Client: The target is a bacterial DUF4143 domain-containing protein: MAGPGLEGLVAQHLRAWIAYGNNACRLHYWRTKSGQEVDFVVYGPDTFVALEVKNGTVLCNRDVAALRAFREEYPEAQVCLLYRGAEPLRISDVLCLPCEPFLRRLHPARPLWAACEP

The starting minibinder is: SRPLPPGLIPLDKDAAPEVKARYGEDAEEAFDAVWDYLEDTLRRRGSDESLDDLIAKAKAIAREVSGGKVPDAFLRFVENLVIIFYFEVKSQQ

Predicted complex (target, then binder):
């Protein structure tokens, strides 16, 4: 799947989780005036989760910079980077997960963050 | 419901108040027109236009409706919106 296609696949699954979960969450985009961006923020009564998507198998500190900024602004939020590698990683204390297994763990009857914990 | 945290813009048809707050009234009108274009072109008519063509047309609509009075940051938001809308529609086919 070429570049933007992975982001679209993630968006589809997040909207399905919202719709089938009947949880009053909405899918958002986050951007600061300084130009930091996070692809997806799911925000609702019991949910505040920021997800970045990287279409690559190799990660560096630059890849988690926006999520670190988001977490500093919103310490109550949970953050995760989804990427195409095979292994869970932590980079600067940001959880980085294989994207496809994460999407398979999404379940409408469970909290969104539960997909980050197996 | 509760106030939206700063920096968030909903990725749905009800984003217009946040677009107005972030980018101004001209951007709000442009957003509504772009959303209608995407719904009509991709969902109702099922267009086979390329992603690049859809982005270009959406930006052209935004410029025309706003009389050119939208910031570049809004046009970047429009591009991201088209990309996400496009792949959501394609992945459901």
């Amino acid at each position: 799947m070429a570049g933007p296609g992975l982001e679209g696949l993630v968006a589809q699954h997040l909207r399905a989780w919202i719709a089938y979960g009947n949880n009053a969450c909405r899918l958002h985009y986050w951007r600061t005036k300084s130009g930091q961006e996070v692809d997806f923020v799911v925000y609702g009564p019991d949910t505040f989760v920021a997800l970045e998507v990287k279409n690559g198998t190799v990660l560096c500190n630059r890849d988690v910079a926006a999520l670190r900024a988001f977490r500093e602004e919103y310490p109550e939020a949970q953050v995760c980077l989804l990427y195409r590698g095979a292994e869970p990683l932590r980079i600067s204390d940001v959880l980085c997960l294989p994207c496809e297994p994460f999407l398979r763990r999404l379940h409408p009857a469970r909290p969104l963050w539960a997909a980050c914990e197996p | 419901s509760r106030p939206l945290p700063p920096g968030l813009i909903p990725l749905d048809k009800d984003a217009a108040p946040e677009v107005k707050a972030r980018y101004g009234e001209d951007a709000e009108e442009a957003f509504d027109a772009v959303w209608d274009y995407l719904e009509d072109t991709l969902r109702r008519r099922g267009s086979d236009e390329s992603l690049d063509d859809l982005i270009a047309k959406a930006k052209a609509i935004a410029r025309e409706v706003s009389g050119g009075k939208v910031p570049d940051a809004f046009l970047r938001f429009v591009e991201n919106l088209v990309i996400i809308f496009y792949f959501e529609v394609k992945s459901q086919q």

Consultant: Every structure and binding outcome here is computed rather than measured.

Client: Is this binder improved by phenylalanine in place of Glu88, in its fourth helix?

Consultant: The starting design has no reliable pose, so Glu88 has no known partner. It appears not; predicted binding hardly changes, and the pose stays uncertain.

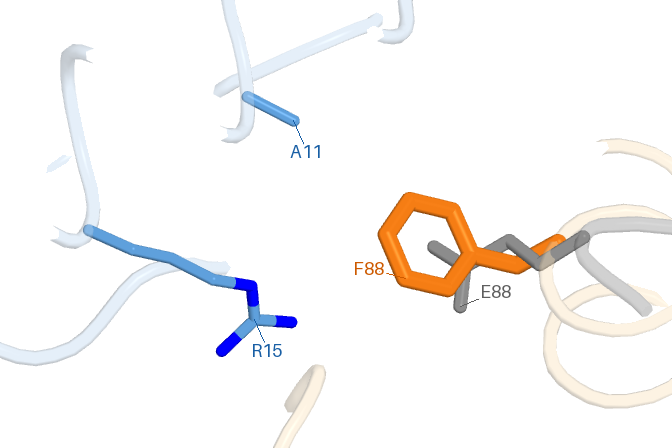
Phenylalanine (orange) in place of Glu88 (gray) near target Ala11 and Arg15 (blue), with the old binder overlaid on the new pose. In every panel, a dashed line is a polar contact in that particular model; the text follows the consensus of the predictions, so the two can differ.

Client: With lysine in place of Gly46, in a loop, is the candidate a stronger or weaker binder?

Consultant: Neither, it is predicted to be about on par. The added charge leaves the docking unresolved.

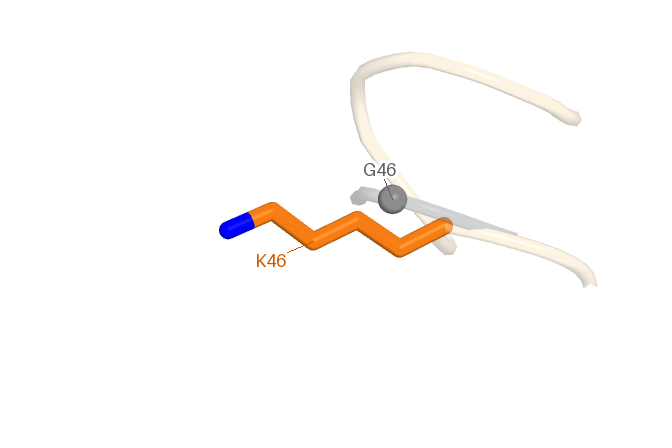
Lysine in place of Gly46, with no target residue close enough to show.

Client: Gain, loss or no change from histidine in place of Phe87, in the fourth helix?

Consultant: A predicted loss. Histidine is smaller and more polar, so it may pack less well, but neither version has a trustworthy pose to check.

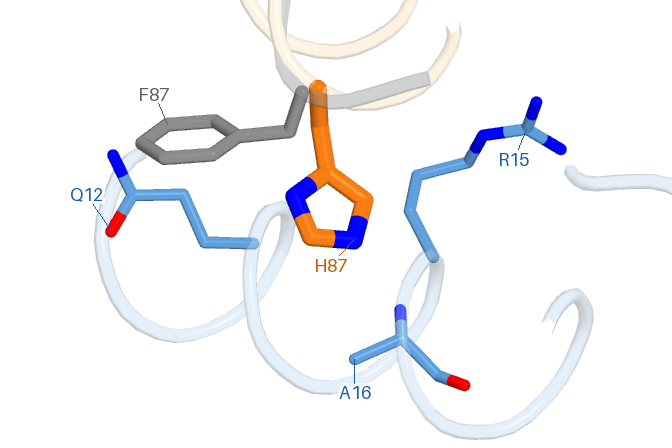
Histidine in place of Phe87 near target Gln12, Arg15 and Ala16, with the old binder overlaid on the new pose.

Client: Does glutamine in place of Glu88 improve the binder?

Consultant: It appears not; computed binding stays about level. Like phenylalanine, glutamine removes the charge without settling the pose.

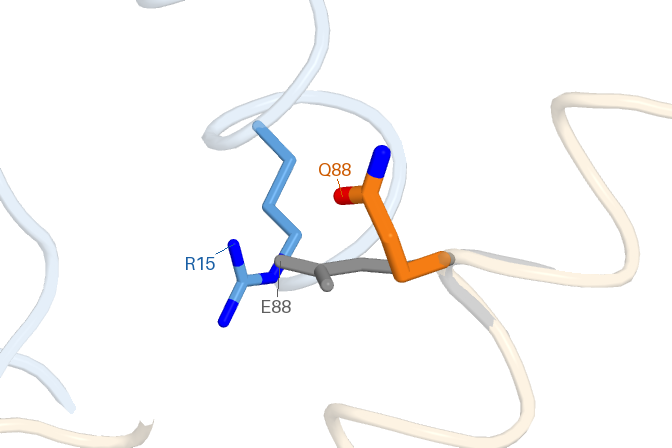
Glutamine in place of Glu88 near target Arg15, with the old binder overlaid on the new pose.

Client: Stronger or weaker with alanine in place of Ile9, on the binder's strand?

Consultant: Weaker, by prediction. Alanine has less hydrophobic bulk and suits strands less well, though without a dependable pose that explanation is tentative.

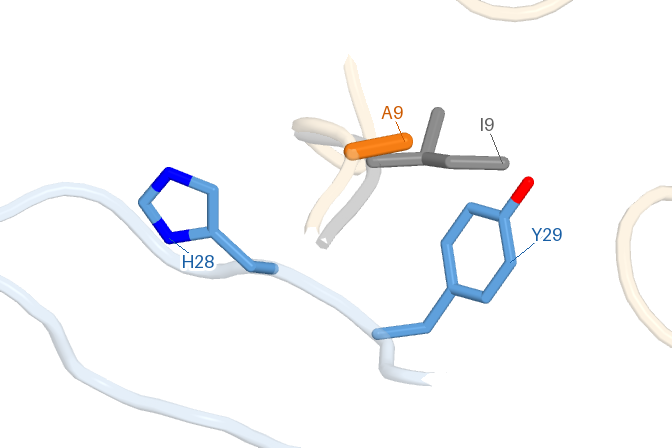
Alanine in place of Ile9 near target His28 and Tyr29.

Client: Gain, loss or no change from leucine in place of Ile9?

Consultant: No real change is predicted. The pose remains uncertain, but leucine's similar size and greasiness may let it stand in.

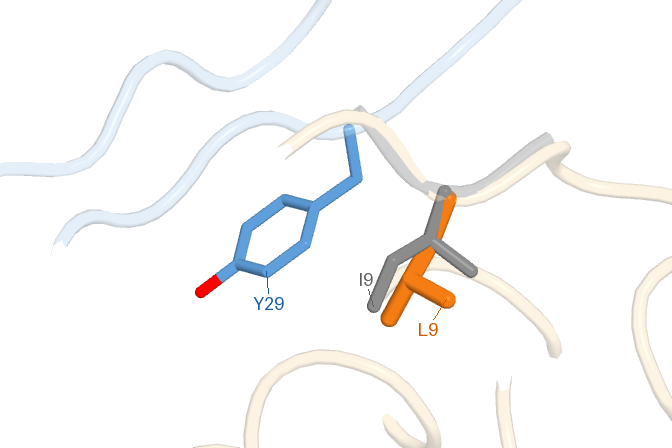
Leucine in place of Ile9 near target Tyr29.

Client: Is the binder improved by arginine in place of Ile9?

Consultant: It appears not; predicted binding worsens, again without a clear pose. Together, these mutations suggest the position prefers a medium-sized hydrophobic side chain.

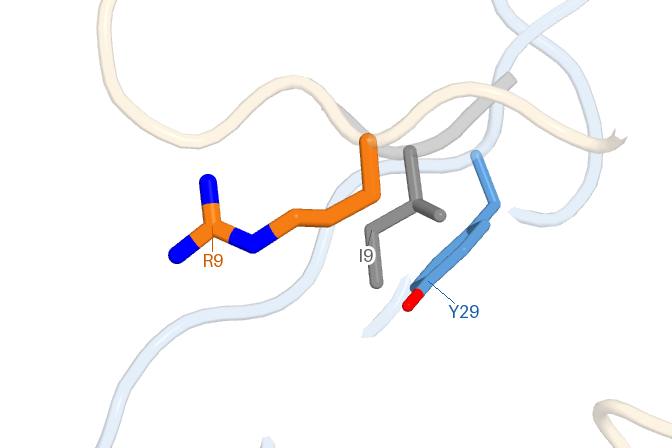
Arginine in place of Ile9 near target Tyr29.

Client: Is the candidate with glutamate in place of Arg22, in the first helix, stronger or weaker than the starting design?

Consultant: Arg22 has no assignable contacts, and its replacement is predicted to bind far more strongly. A credible pose emerges, with Glu22 forming a salt bridge to the target's Arg31. Reversing the charge probably turns repulsion into attraction. This becomes the best design so far.

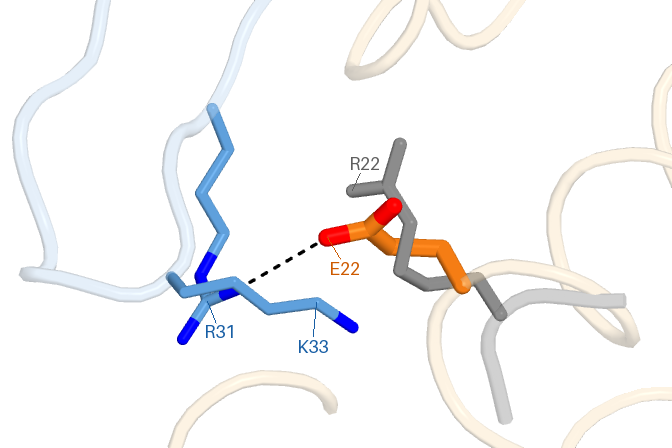
Glutamate in place of Arg22 near target Arg31 and Lys33.

Client: Gain, loss or no change from valine in place of Asp14?

Consultant: This loop aspartate only grazes the target's Arg26. A large loss is predicted, and the pose becomes unreliable. So light a contact hardly explains that; aspartate may shape the loop or offer a favorable charge nearby.

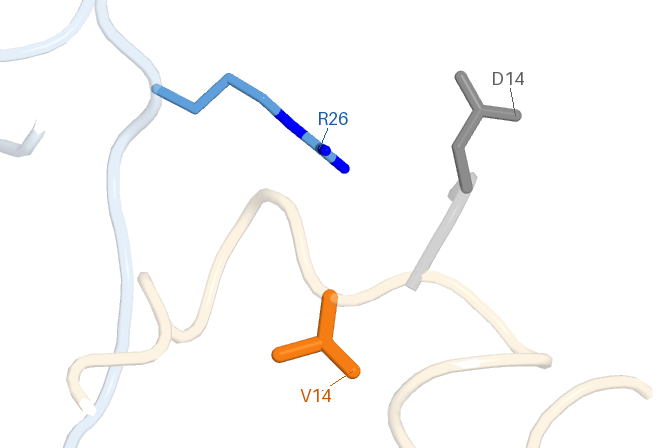
Valine in place of Asp14 near target Arg26, with the variant overlaid on the earlier pose.

Client: Does lysine in place of Leu51, in the third helix, improve things?

Consultant: Leu51 has no consistent contact with the target. It appears not; modelled binding is about the same. Lysine finds no lasting partner either, which probably explains the indifference.

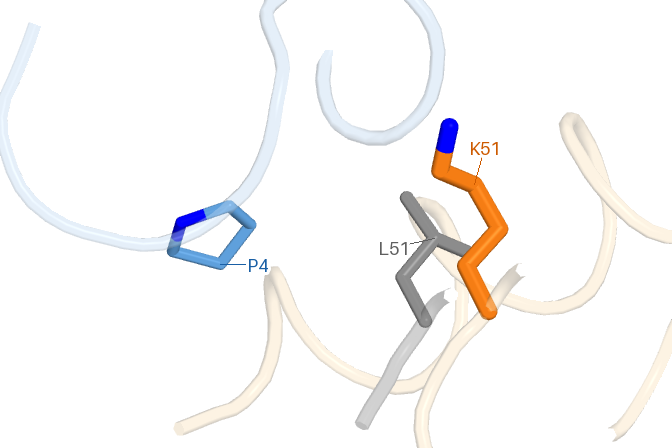
Lysine in place of Leu51 near target Pro4.

Client: Stronger or weaker than the best design so far with leucine in place of Asn80?

Consultant: Asn80, in the fourth helix, hydrogen-bonds to the target's Tyr29 and Glu37. The candidate is predicted to be stronger, and it is carried forward. Leu80 lies against target Tyr29, Asp39 and Phe40, suggesting this partly aromatic patch rewards hydrophobic packing over hydrogen bonds.

The wider interface shifts too. Binder Leu51 now meets target Pro4, Ala73 meets target Arg31, and Arg76 forms a salt bridge with target Glu7. Meanwhile, binder Leu11 loses a backbone hydrogen bond to target Arg15, Ile84 leaves target Phe40, and Phe87 leaves target Pro4.

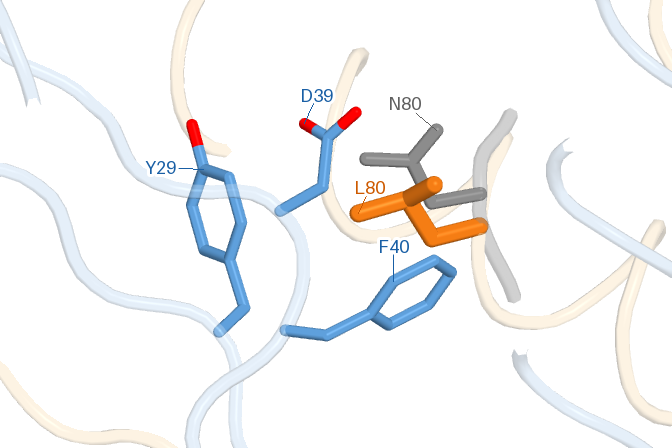
Leucine in place of Asn80 near target Tyr29, Asp39 and Phe40, with the old binder overlaid on the new pose.

Client: Gain, loss or no change from lysine in place of Pro3?

Consultant: The backbone of this loop proline hydrogen-bonds to the target's Tyr43. Essentially no change is predicted. Lys3 merely brushes Tyr43, so that bond seems dispensable.

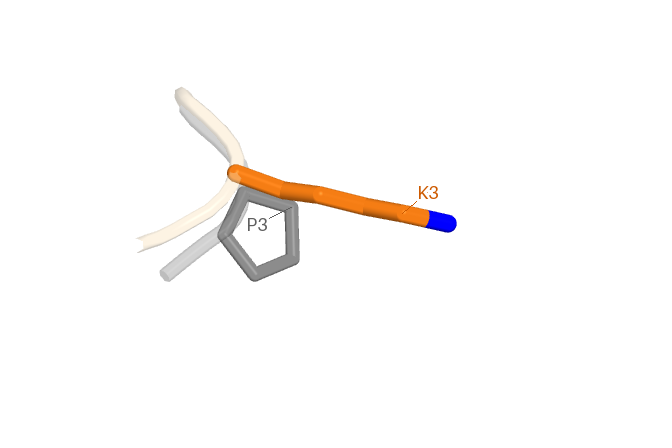
Lysine in place of Pro3, with no target residue close enough to show.

Client: Is the binder improved by leucine in place of Arg76?

Consultant: From the fourth helix, Arg76 forms salt bridges with the target's Glu7 and Asp39 and rests on its Tyr29. It appears not; predicted binding worsens sharply. Leu76 makes only glancing contact with target Tyr29 and Glu37. This acidic spot probably needs arginine's reach and positive charge.

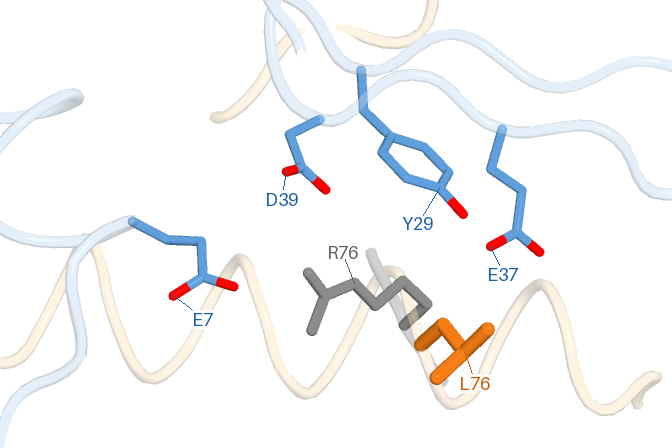
Leucine in place of Arg76 near target Glu7, Tyr29, Glu37 and Asp39.

Client: Is the candidate with serine in place of Ala73 stronger or weaker?

Consultant: Ala73, also in the fourth helix, has a backbone hydrogen bond to the target's Tyr29 and sits against its Arg31. The candidate is computed to be stronger and becomes the best design so far.

Serine keeps the same contacts, so the benefit may be indirect. Binder Glu22 gains a backbone hydrogen bond to target Arg31 and recovers its salt bridge there, which had lapsed. Binder Tyr23 also hydrogen-bonds to that arginine, while Pro3 loses its bond to target Tyr43.

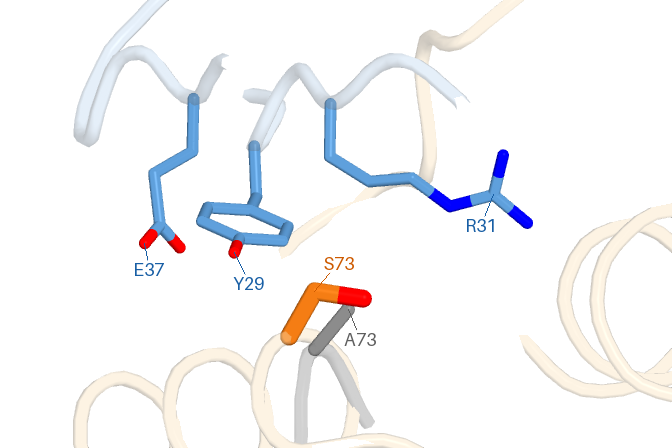
Serine in place of Ala73 near target Tyr29, Arg31 and Glu37.

Client: Gain, loss or no change from tyrosine in place of Ile9?

Consultant: Ile9 now pairs backbone to backbone with the target's Tyr29. The prediction is a large loss. Tyr9 keeps that pairing and adds packing on Tyr29, but binder Glu22 loses its backbone hydrogen bond to target Arg31. The bulky ring may nudge its neighbors aside, which fits a preference for medium-sized aliphatic residues here.

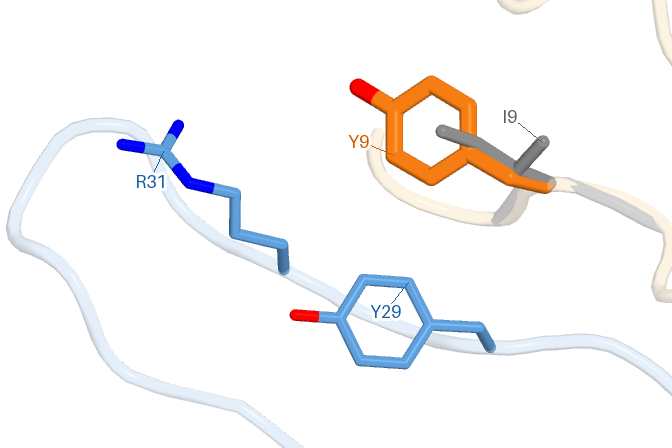
Tyrosine in place of Ile9 near target Tyr29 and Arg31.

Client: Does phenylalanine in place of Tyr23 improve the binder?

Consultant: Tyr23, in the first helix, both hydrogen-bonds to and lies against the target's Arg31. It appears not; expected binding is much the same. Phe23 keeps the packing without the hydrogen bond, so the ring seems to matter more than the hydroxyl.

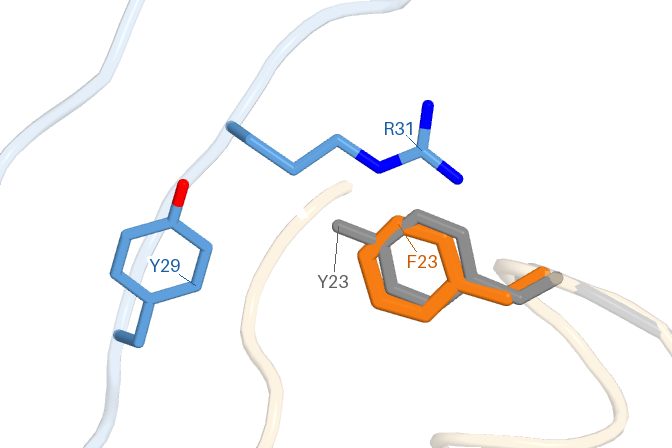
Phenylalanine in place of Tyr23 near target Tyr29 and Arg31.

Client: Stronger or weaker with serine in place of Leu11?

Consultant: Just past the binder's strand, Leu11 pairs its backbone with the target's Leu27 and nestles among target Leu27, His28, Tyr29 and Phe40. The candidate is predicted to be far weaker, and no convincing pose remains. Small, polar serine probably cannot replace this hydrophobic anchor.

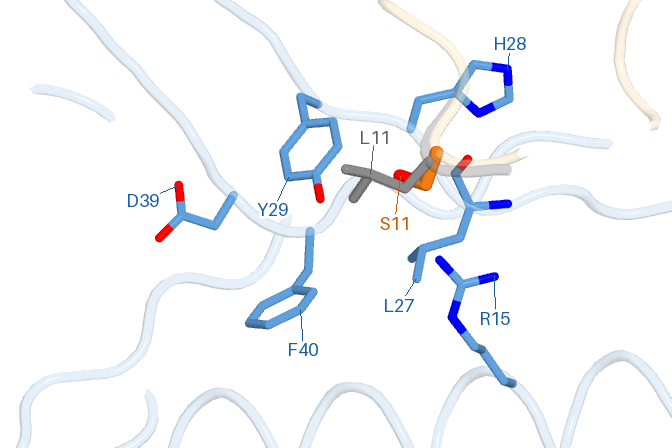
Serine in place of Leu11 near target Leu27, His28, Tyr29 and Phe40.

Client: Which design is best overall?

Consultant: The one with glutamate in place of Arg22, leucine in place of Asn80 and serine in place of Ala73. It has a confidently modelled interface and is predicted to bind far better than the start: SRPLPPGLIPLDKDAAPEVKAEYGEDAEEAFDAVWDYLEDTLRRRGSDESLDDLIAKAKAIAREVSGGKVPDSFLRFVELLVIIFYFEVKSQQ

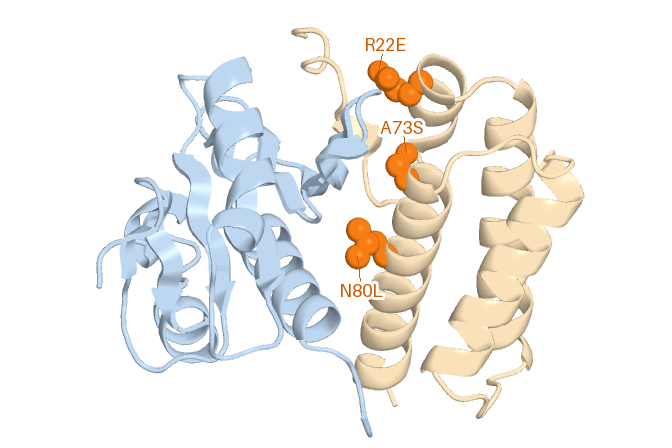
The final complex, with the target pale blue, the binder pale orange and the mutated side chains as orange spheres.

Client: What does this target want from a binder?

Consultant: The predictions favor backbone pairing with the target's strand, through binder Gly7, Ile9 and Leu11 against target Arg31, Tyr29 and Leu27. They favor leucines at binder positions 11 and 80 to cover target Tyr29 and Phe40, and a medium-sized aliphatic residue at 9.

Around that core, they favor complementary charges: binder Glu22 for target Arg31, and binder Arg76 for target Glu7 and Asp39. Beside that target arginine, serine suits binder position 73, and either tyrosine or phenylalanine suits 23.

Other modelled contacts are less well tested. Binder Leu4, Pro5 and Leu8 pack around target Tyr43, binder Phe77 meets target Tyr29, and binder Ile84 and Phe87 rest on a target helix. Binder Asp12 and Glu88 pair with target Arg26 and Arg15, respectively.

On the binder, the predictions argue against arginine at 22, leucine at 76, serine at 11, valine at 14, histidine at 87, and tiny, charged or bulky aromatic side chains at 9.